Q: A methionine on one of the target's helices lies among several side chains of the starting nanobody. The target is a DUF305 domain-containing protein from Sphingobacteriaceae, with this sequence: MKITHFLILSTTLSISMTSCSNPSTKQNDVHSEMNHDSMSSNVMDTSSSHGSGTSGAMNKMMSDMHQIQMTGNVDVDFAMMMKAHHQGAVDMAKEELRSGTADQVKSMAGKIVDAQEKEIDELNNFIESHKRPQKDYDPMNKEVGFGKVMNRNMTMMMDMPKAEDGSTDQQFARMMLPHHRSAVFMAEGFVQSGKDPKLLAMSKKMIADQKAEIKELQDWLSSIGPNPNR

The nanobody starts as: QVQLVESGGGSVQAGGSLRLSCAASGSVPTLNIAGWYRQAPGKQRELVAAITIDGGTNYADFVKGRFTISRDNAKNTVYLQMNSLKPEDTAVYYCKAVSWTTGSNRGYYQYWGQGTQVTVSS

Structure prediction before any mutation:
Amino acid sequence: MKITHFLILSTTLSISMTSCSNPSTKQNDVHSEMNHDSMSSNVMDTSSSHGSGTSGAMNKMMSDMHQIQMTGNVDVDFAMMMKAHHQGAVDMAKEELRSGTADQVKSMAGKIVDAQEKEIDELNNFIESHKRPQKDYDPMNKEVGFGKVMNRNMTMMMDMPKAEDGSTDQQFARMMLPHHRSAVFMAEGFVQSGKDPKLLAMSKKMIADQKAEIKELQDWLSSIGPNPNR
Amino acid sequence: QVQLVESGGGSVQAGGSLRLSCAASGSVPTLNIAGWYRQAPGKQRELVAAITIDGGTNYADFVKGRFTISRDNAKNTVYLQMNSLKPEDTAVYYCKAVSWTTGSNRGYYQYWGQGTQVTVSS
């Protein structure tokens, strides 16, 4: 009989924090980049201009996600990462709506925009109301817990395709598959470690919805076979 | 700018070992994640293993336990030690690396090697 011991006893460290651990650092550092105003543009810098396509949206998402500074709170770190991840899906789906031709794929893209813009708002509201979160995990520990989840998610996102052949519809579907698989993986990890009841409920819905969308995207890609012009 | 060059591929009998190397040259930025993909004839390209600059690893389920990824950051080189090779491991193996920058010039960049053939005969 093998001896497999699971030490499940958690030390609950419960420290409620006010909302001021980084009081208004005024993003002093960030803002020094200064091309800011043209930003905006905001929504659009050069790499994400409406002319850059699905690849541009993906690259911007990846850049934004890697700029995120982990706070050491599972709920907040998940919300920040998932918000940026969702924005990438919305940007890709909007490109599909603009340039795609397959009605089924454009319908899927529209549903993604509607659902994920709503989730972005909810994630953002959570982030804004938790500006000084209590630390409850070590993001530098890649071997256990949510640190392991985020490390694996980081390497899974390396699997994002770069080169896209085929129609806008095909590019969207091929890009969205690994995007959604990564989202499901991250959300499943969050369900194991997260604490906020609203984020947990949102994450469980997100897992179910995005698994269904993966199946729809896979089925559509299979239906067009290797000869997309037929 | 950045070129990734794979080496160490070749032919080997089932049960044998190979060690792949991928060296980055040119104006090499920080390679934040590096890894190996493979593509067998008629199949989709698939991740084999990846490693972050801090040493975090991820392995595909089909290779865990047989392959080990490692990196030498000073040499900008990533390695894949492949042991207990099976005919099903026959494929072209591609090195991939990603880099990102921070601040006002932030960007995300992907680099691919040209591939090296691994052939495992039964």
């Amino acid at each position: 009989m093998k001896i497999t011991h699971f030490l499940i006893l958690s030390t609950t460290l419960s420290i409620s924090m006010t909302s001021c651990s980084n009081p208004s650092t005024k993003q002093n550092d960030v803002h020094s980049e200064m091309n800011h105003d043209s930003m905006s543009s905001n929504v659009m810098d050069t790499s994400s201009s409406h002319g850059s396509g699905t690849s541009g949206a993906m690259n911007k998402m990846m850049s934004d996600m890697h700029q995120i500074q982990m706070t050491g709170n599972v709920d907040v770190d998940f919300a920040m990462m998932m918000k940026a991840h969702h924005q990438g899906a919305v940007d890709m789906a909007k490109e599909e709506l603009r340039s795609g031709t397959a009605d089924q794929v454009k319908s899927m893209a529209g549903k993604i925009v509607d659902a994920q813009e709503k989730e972005i708002d909810e994630l953002n509201n959570f982030i804004e109301s938790h500006k000084r979160p209590q630390k409850d995990y070590d993001p530098m520990n890649k071997e256990v817990g949510f640190g392991k989840v985020m490390n694996r998610n980081m390497t899974m996102m390396m699997d994002m395709p770069k080169a896209e052949d085929g129609s806008t519809d095909q590019q969207f579907a091929r890009m969205m598959l690994p995007h959604h698989r990564s989202a499901v993986f991250m959300a499943e990890g969050f369900v194991q470690s997260g604490k906020d009841p609203k984020l947990l409920a949102m994450s469980k819905k997100m897992i179910a919805d995005q698994k269904a969308e993966i199946k729809e995207l896979q089925d559509w890609l299979s239906s067009i076979g290797p000869n997309p012009n037929r | 700018q950045v070129q990734l060059v794979e080496s160490g591929g070749g032919s080997v009998q089932a049960g044998g070992s190979l060690r792949l190397s991928c060296a980055a040259s040119g104006s090499v930025p920080t390679l934040n994640i590096a890894g190996w993909y493979r593509q067998a004839p008629g199949k989709q390209r698939e991740l084999v293993a990846a490693i972050t600059i801090d040493g975090g690893t991820n392995y595909a389920d089909f290779v865990k336990g047989r392959f080990t990824i490692s990196r030498d950051n000073a040499k900008n080189t990533v390695y894949l030690q492949m042991n207990s090779l099976k005919p099903e491991d026959t494929a072209v193996y591609y090195c991939k690396a990603v880099s990102w920058t921070t601040g006002s010039n932030r960007g995300y960049y992907q680099y691919w090697g040209q591939g090296t053939q691994v052939t495992v005969s039964s």

How is that methionine held?

A: Numbering sequentially along each chain, it is the target's M158. The binder's I33, V98 and K96 pack against it, while K96 and Y37 hydrogen-bond to its backbone. However plausible they look, all the structures and binding effects here are computed, not measured.

Q: What does the first trial, T101→G in CDR3, do?

A: Predicted affinity is essentially unchanged, so the starting sequence remains the working design. T101 makes a backbone hydrogen bond to the target's Q67, whereas glycine has no lasting contact. The pose shifts, and new hydrogen bonds, including one from the binder's Y37 to the target's D159, may offset lost CDR3 packing.

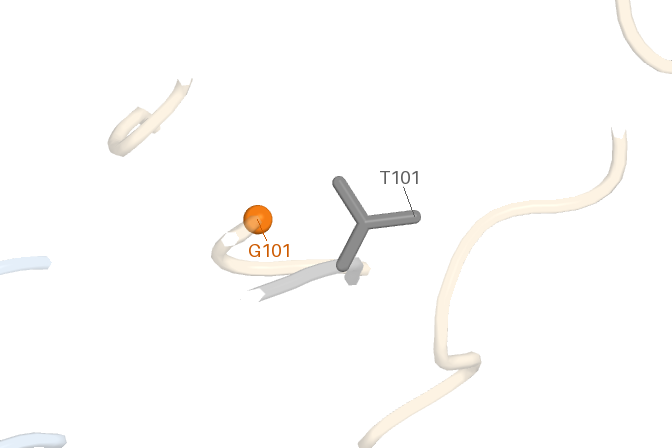
T101→G, with no target residue near enough to draw; close-ups show old side chains in gray, new ones in orange and target residues in blue. These views use one predicted model apiece and draw its polar contacts as dashes; the description keeps to bonds found in a majority of the models.

Q: What about K96→L with A97→S, also in CDR3?

A: This is expected to be a far weaker binder, and is dropped. Leucine cannot supply the lysine's hydrogen bond to the backbone of the target's M158, and A97 has no stable contact to lose. That suggests K96 matters, but the replacements come together and the variant cannot be placed reliably.

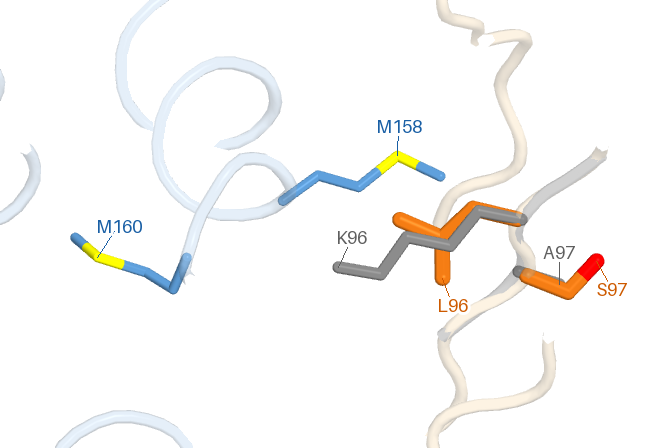
K96→L and A97→S, laid onto the earlier pose, with the target's M158 and M160.

Q: And D54→S in CDR2 with R106→D in CDR3?

A: The pair underperforms in silico and is not kept. D54 rests against the target's K142, and R106 forms a salt bridge with the target's D64. Aspartate at 106 could repel D64, though with two replacements and an uncertain pose, that is only an inference.

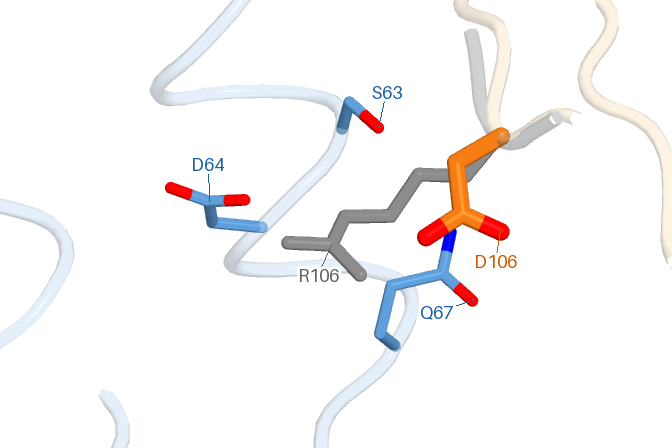
R106→D, laid onto the earlier pose, with the target's S63, D64 and Q67.

Q: How does N58→D in CDR2 fare?

A: Predicted affinity rises, and this becomes the working design. Asparagine packs and hydrogen-bonds with the target's T155. Aspartate, nearly the same shape, keeps those contacts and adds packing and a salt bridge with the target's R152. The charge pairing probably explains the gain, although the pose also shifts, bringing hydrogen bonds from the binder's Y37 and T57 to the target's D159 and N151, respectively.

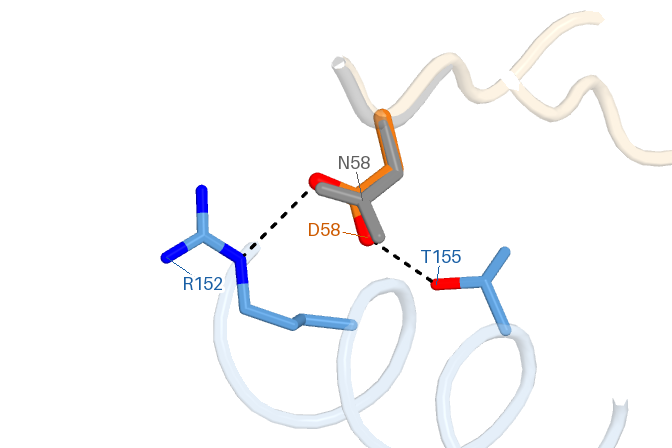
N58→D with the target's R152 and T155.

Q: What happens with I53→L and D58→N, both in CDR2?

A: The modelled interface deteriorates, so D58 stays. Asparagine still touches the target's T155 but loses the hydrogen bond to it and the salt bridge to R152. Neither residue at 53 makes a steady contact. This fits the value of a negative charge at 58, though the leucine may contribute.

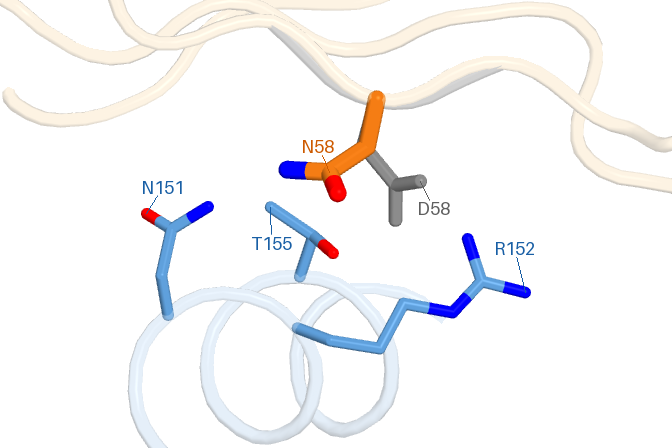
D58→N with the target's N151, R152 and T155.

Q: What does R106→P do?

A: Predicted affinity holds about level, and the working design is unchanged. Here arginine pairs with the target's D64 but also sits near the positively charged K60. Proline gives up the salt bridge and packs against K60, so a lost attraction and a relieved repulsion may roughly cancel.

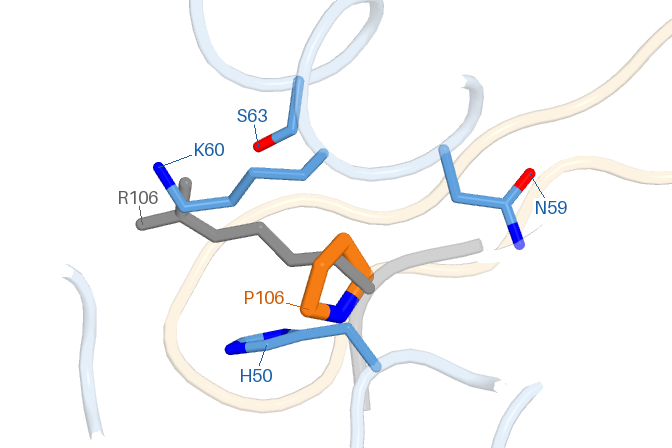
R106→P with the target's H50, N59, K60 and S63.

Q: And T57→S in CDR2?

A: It is expected to hurt, so threonine stays. The backbone of T57 hydrogen-bonds to the target's N151, which serine only grazes in a shifted pose. Since both residues have the same backbone atoms, threonine's branched side chain may help by holding the chain in position.

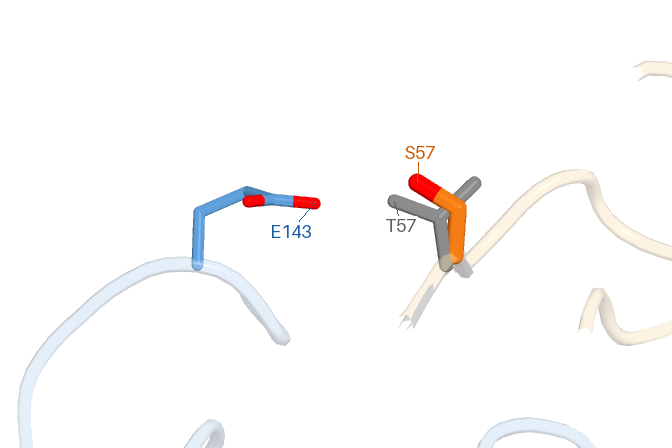
T57→S with the target's E143.

Q: What comes of G56→L in CDR2 with Y108→R in CDR3?

A: Predicted affinity falls sharply, and both are discarded. G56 just brushes the target's K142 and N151. Y108 lies against the target's N59 and M62 and hydrogen-bonds to the backbone of M157. Leucine may crowd CDR2, or arginine may suit the methionine-rich surface poorly; no dependable pose emerges to distinguish these.

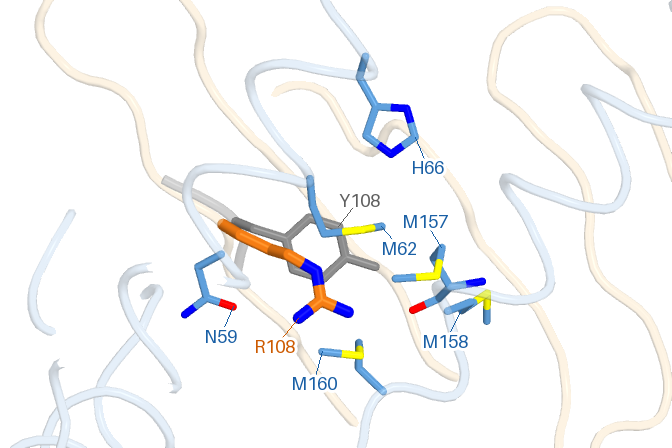
Y108→R, laid onto the earlier pose, with the target's N59, M62, H66, M157, M158 and M160.

Q: How about W100→Q with Y109→T, in CDR3?

A: A weaker binder is expected, and neither is retained. Tryptophan packs against the target's H66, whereas glutamine contacts S63 and Q67, hydrogen-bonding to S63. Position 109 has no steady contact either way. Polar contacts may be a poor substitute for the broad ring, but that replacement is not isolated.

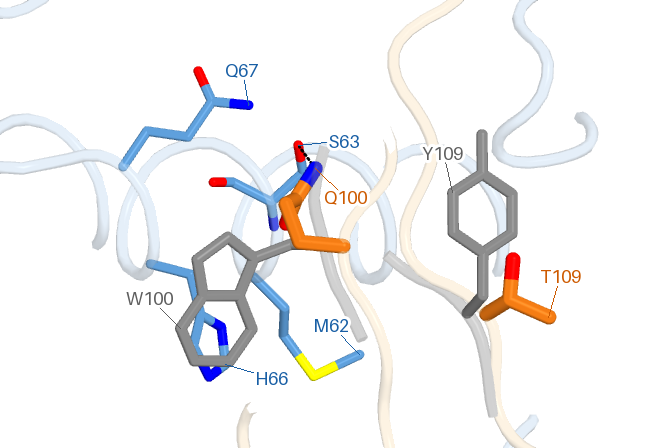
W100→Q and Y109→T with the target's M62, S63, H66 and Q67.

Q: And G56→N with R106→K?

A: This variant underperforms the working design in silico and is set aside. Lysine preserves the salt bridge to the target's D64 and touches Q67, while asparagine loses glycine's faint contacts with K142 and N151. The binder adopts a different pose. Position 56 may need glycine's flexibility, but the contacts do not settle the cause.

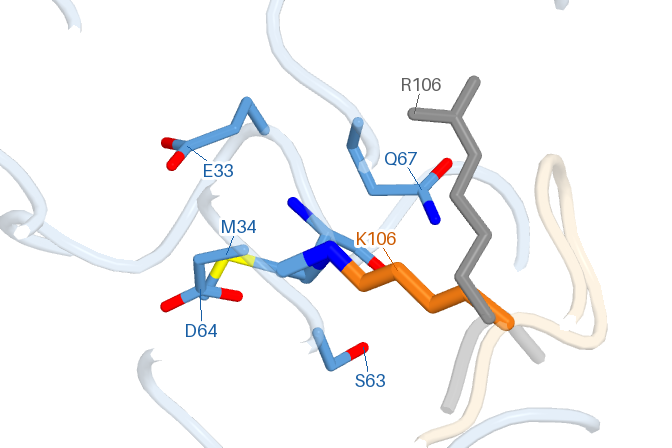
R106→K with the target's E33, M34, S63, D64 and Q67.

Q: What do S99→M and Y109→V do in CDR3?

A: They are expected neither to help nor to hurt, and are not carried forward. The pose differs, but neither position holds a steady target contact before or after, which may explain the tolerance.

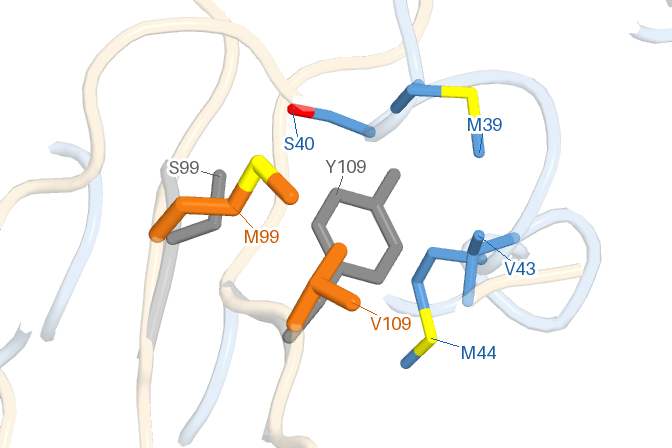
S99→M and Y109→V with the target's M39, S40, V43 and M44.

Q: What about R106→P together with Y108→F?

A: The modelled interface improves greatly, making this the working design. Phenylalanine lacks tyrosine's hydroxyl and loses the hydrogen bond to the target's M157, but keeps M62 and adds M160, nonpolar partners that suit its ring. Proline trades the D64 salt bridge for packing on the target's N59 and S63 and a backbone hydrogen bond to N59. As the pose shifts, the binder's N105 also hydrogen-bonds to the target's G51 backbone. Proline alone makes little difference, so the gain seems to need phenylalanine, either by itself or in partnership with proline.

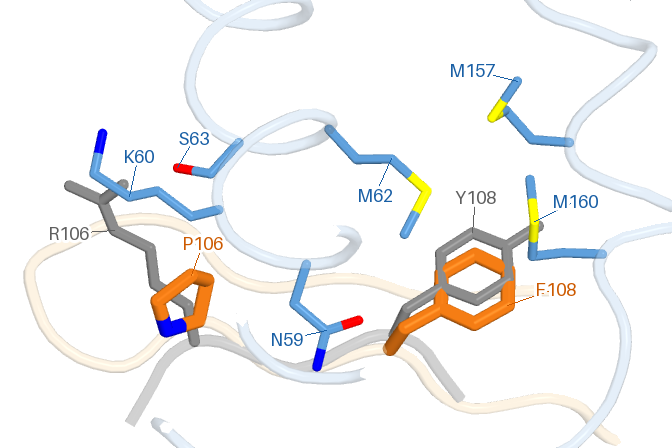
R106→P and Y108→F with the target's N59, K60, M62, S63, M157 and M160.

Q: And Y109→F with Q110→N, in CDR3?

A: Predicted affinity falls steeply, so both are rejected. Either ring at 109 packs on the target's S48. Glutamine hydrogen-bonds to the target's M160 backbone, which the shorter asparagine only skims. The binder's N105 and Y111 also lose their contacts with the target's G51 and T46. Lost reach at 110 is a likely cause, though it is not tested alone.

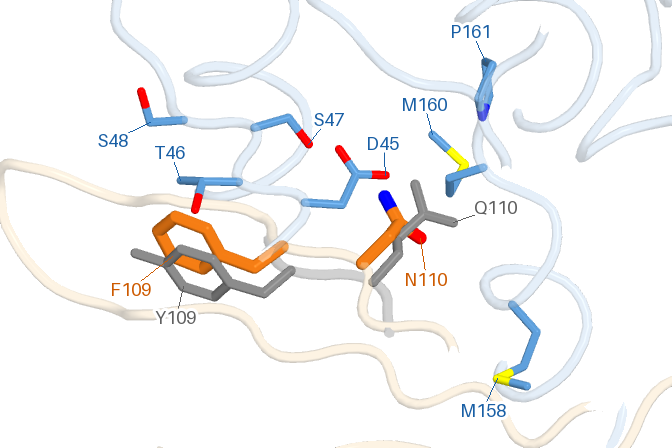
Y109→F and Q110→N with the target's D45, T46, S47, S48, M158, M160 and P161.

Q: What does P106→G do?

A: It is expected to hurt, and proline stays. Glycine loses the packing on the target's S63 and the hydrogen bond to N59, scarcely touching that residue in a different pose. Proline's ring may supply both contact surface and stiffness in this version of the loop.

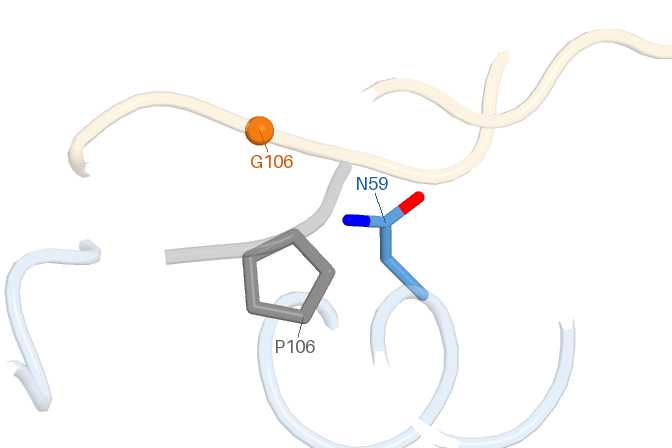
P106→G with the target's N59.

Q: Which design is best overall?

A: The one carrying N58→D, R106→P and Y108→F. It far outperforms the start in silico, with a confidently predicted interface: QVQLVESGGGSVQAGGSLRLSCAASGSVPTLNIAGWYRQAPGKQRELVAAITIDGGTDYADFVKGRFTISRDNAKNTVYLQMNSLKPEDTAVYYCKAVSWTTGSNPGFYQYWGQGTQVTVSS

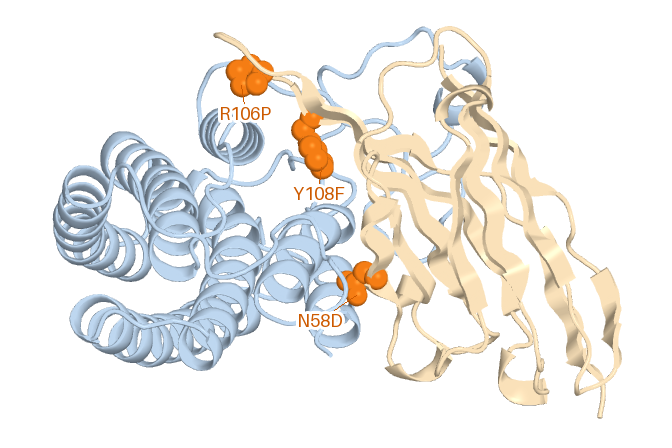
The final complex, with the target in pale blue, the binder in pale orange and side chains that differ from the start as orange spheres.

Q: What does this target want from a binder?

A: The predictions favor nonpolar packing around its methionines: the binder's I33 and V98 against M158, W100 against M154 and H66, and F108 against M62 and M160, accompanied by proline at 106. They also favor aspartate at 58 facing the target's R152, and threonine at 57 for the backbone bond to N151. The binder's Y37, K96 and Q110 supply polar groups that reach the target's backbone at M158 and M160.

The predictions argue against serine at 57, a neutral amide at 58 and glycine at 106. More tentatively, because these come from paired replacements, they disfavor enlarging G56, shortening Q110, replacing K96 or W100, and putting acid at 106 or arginine at 108.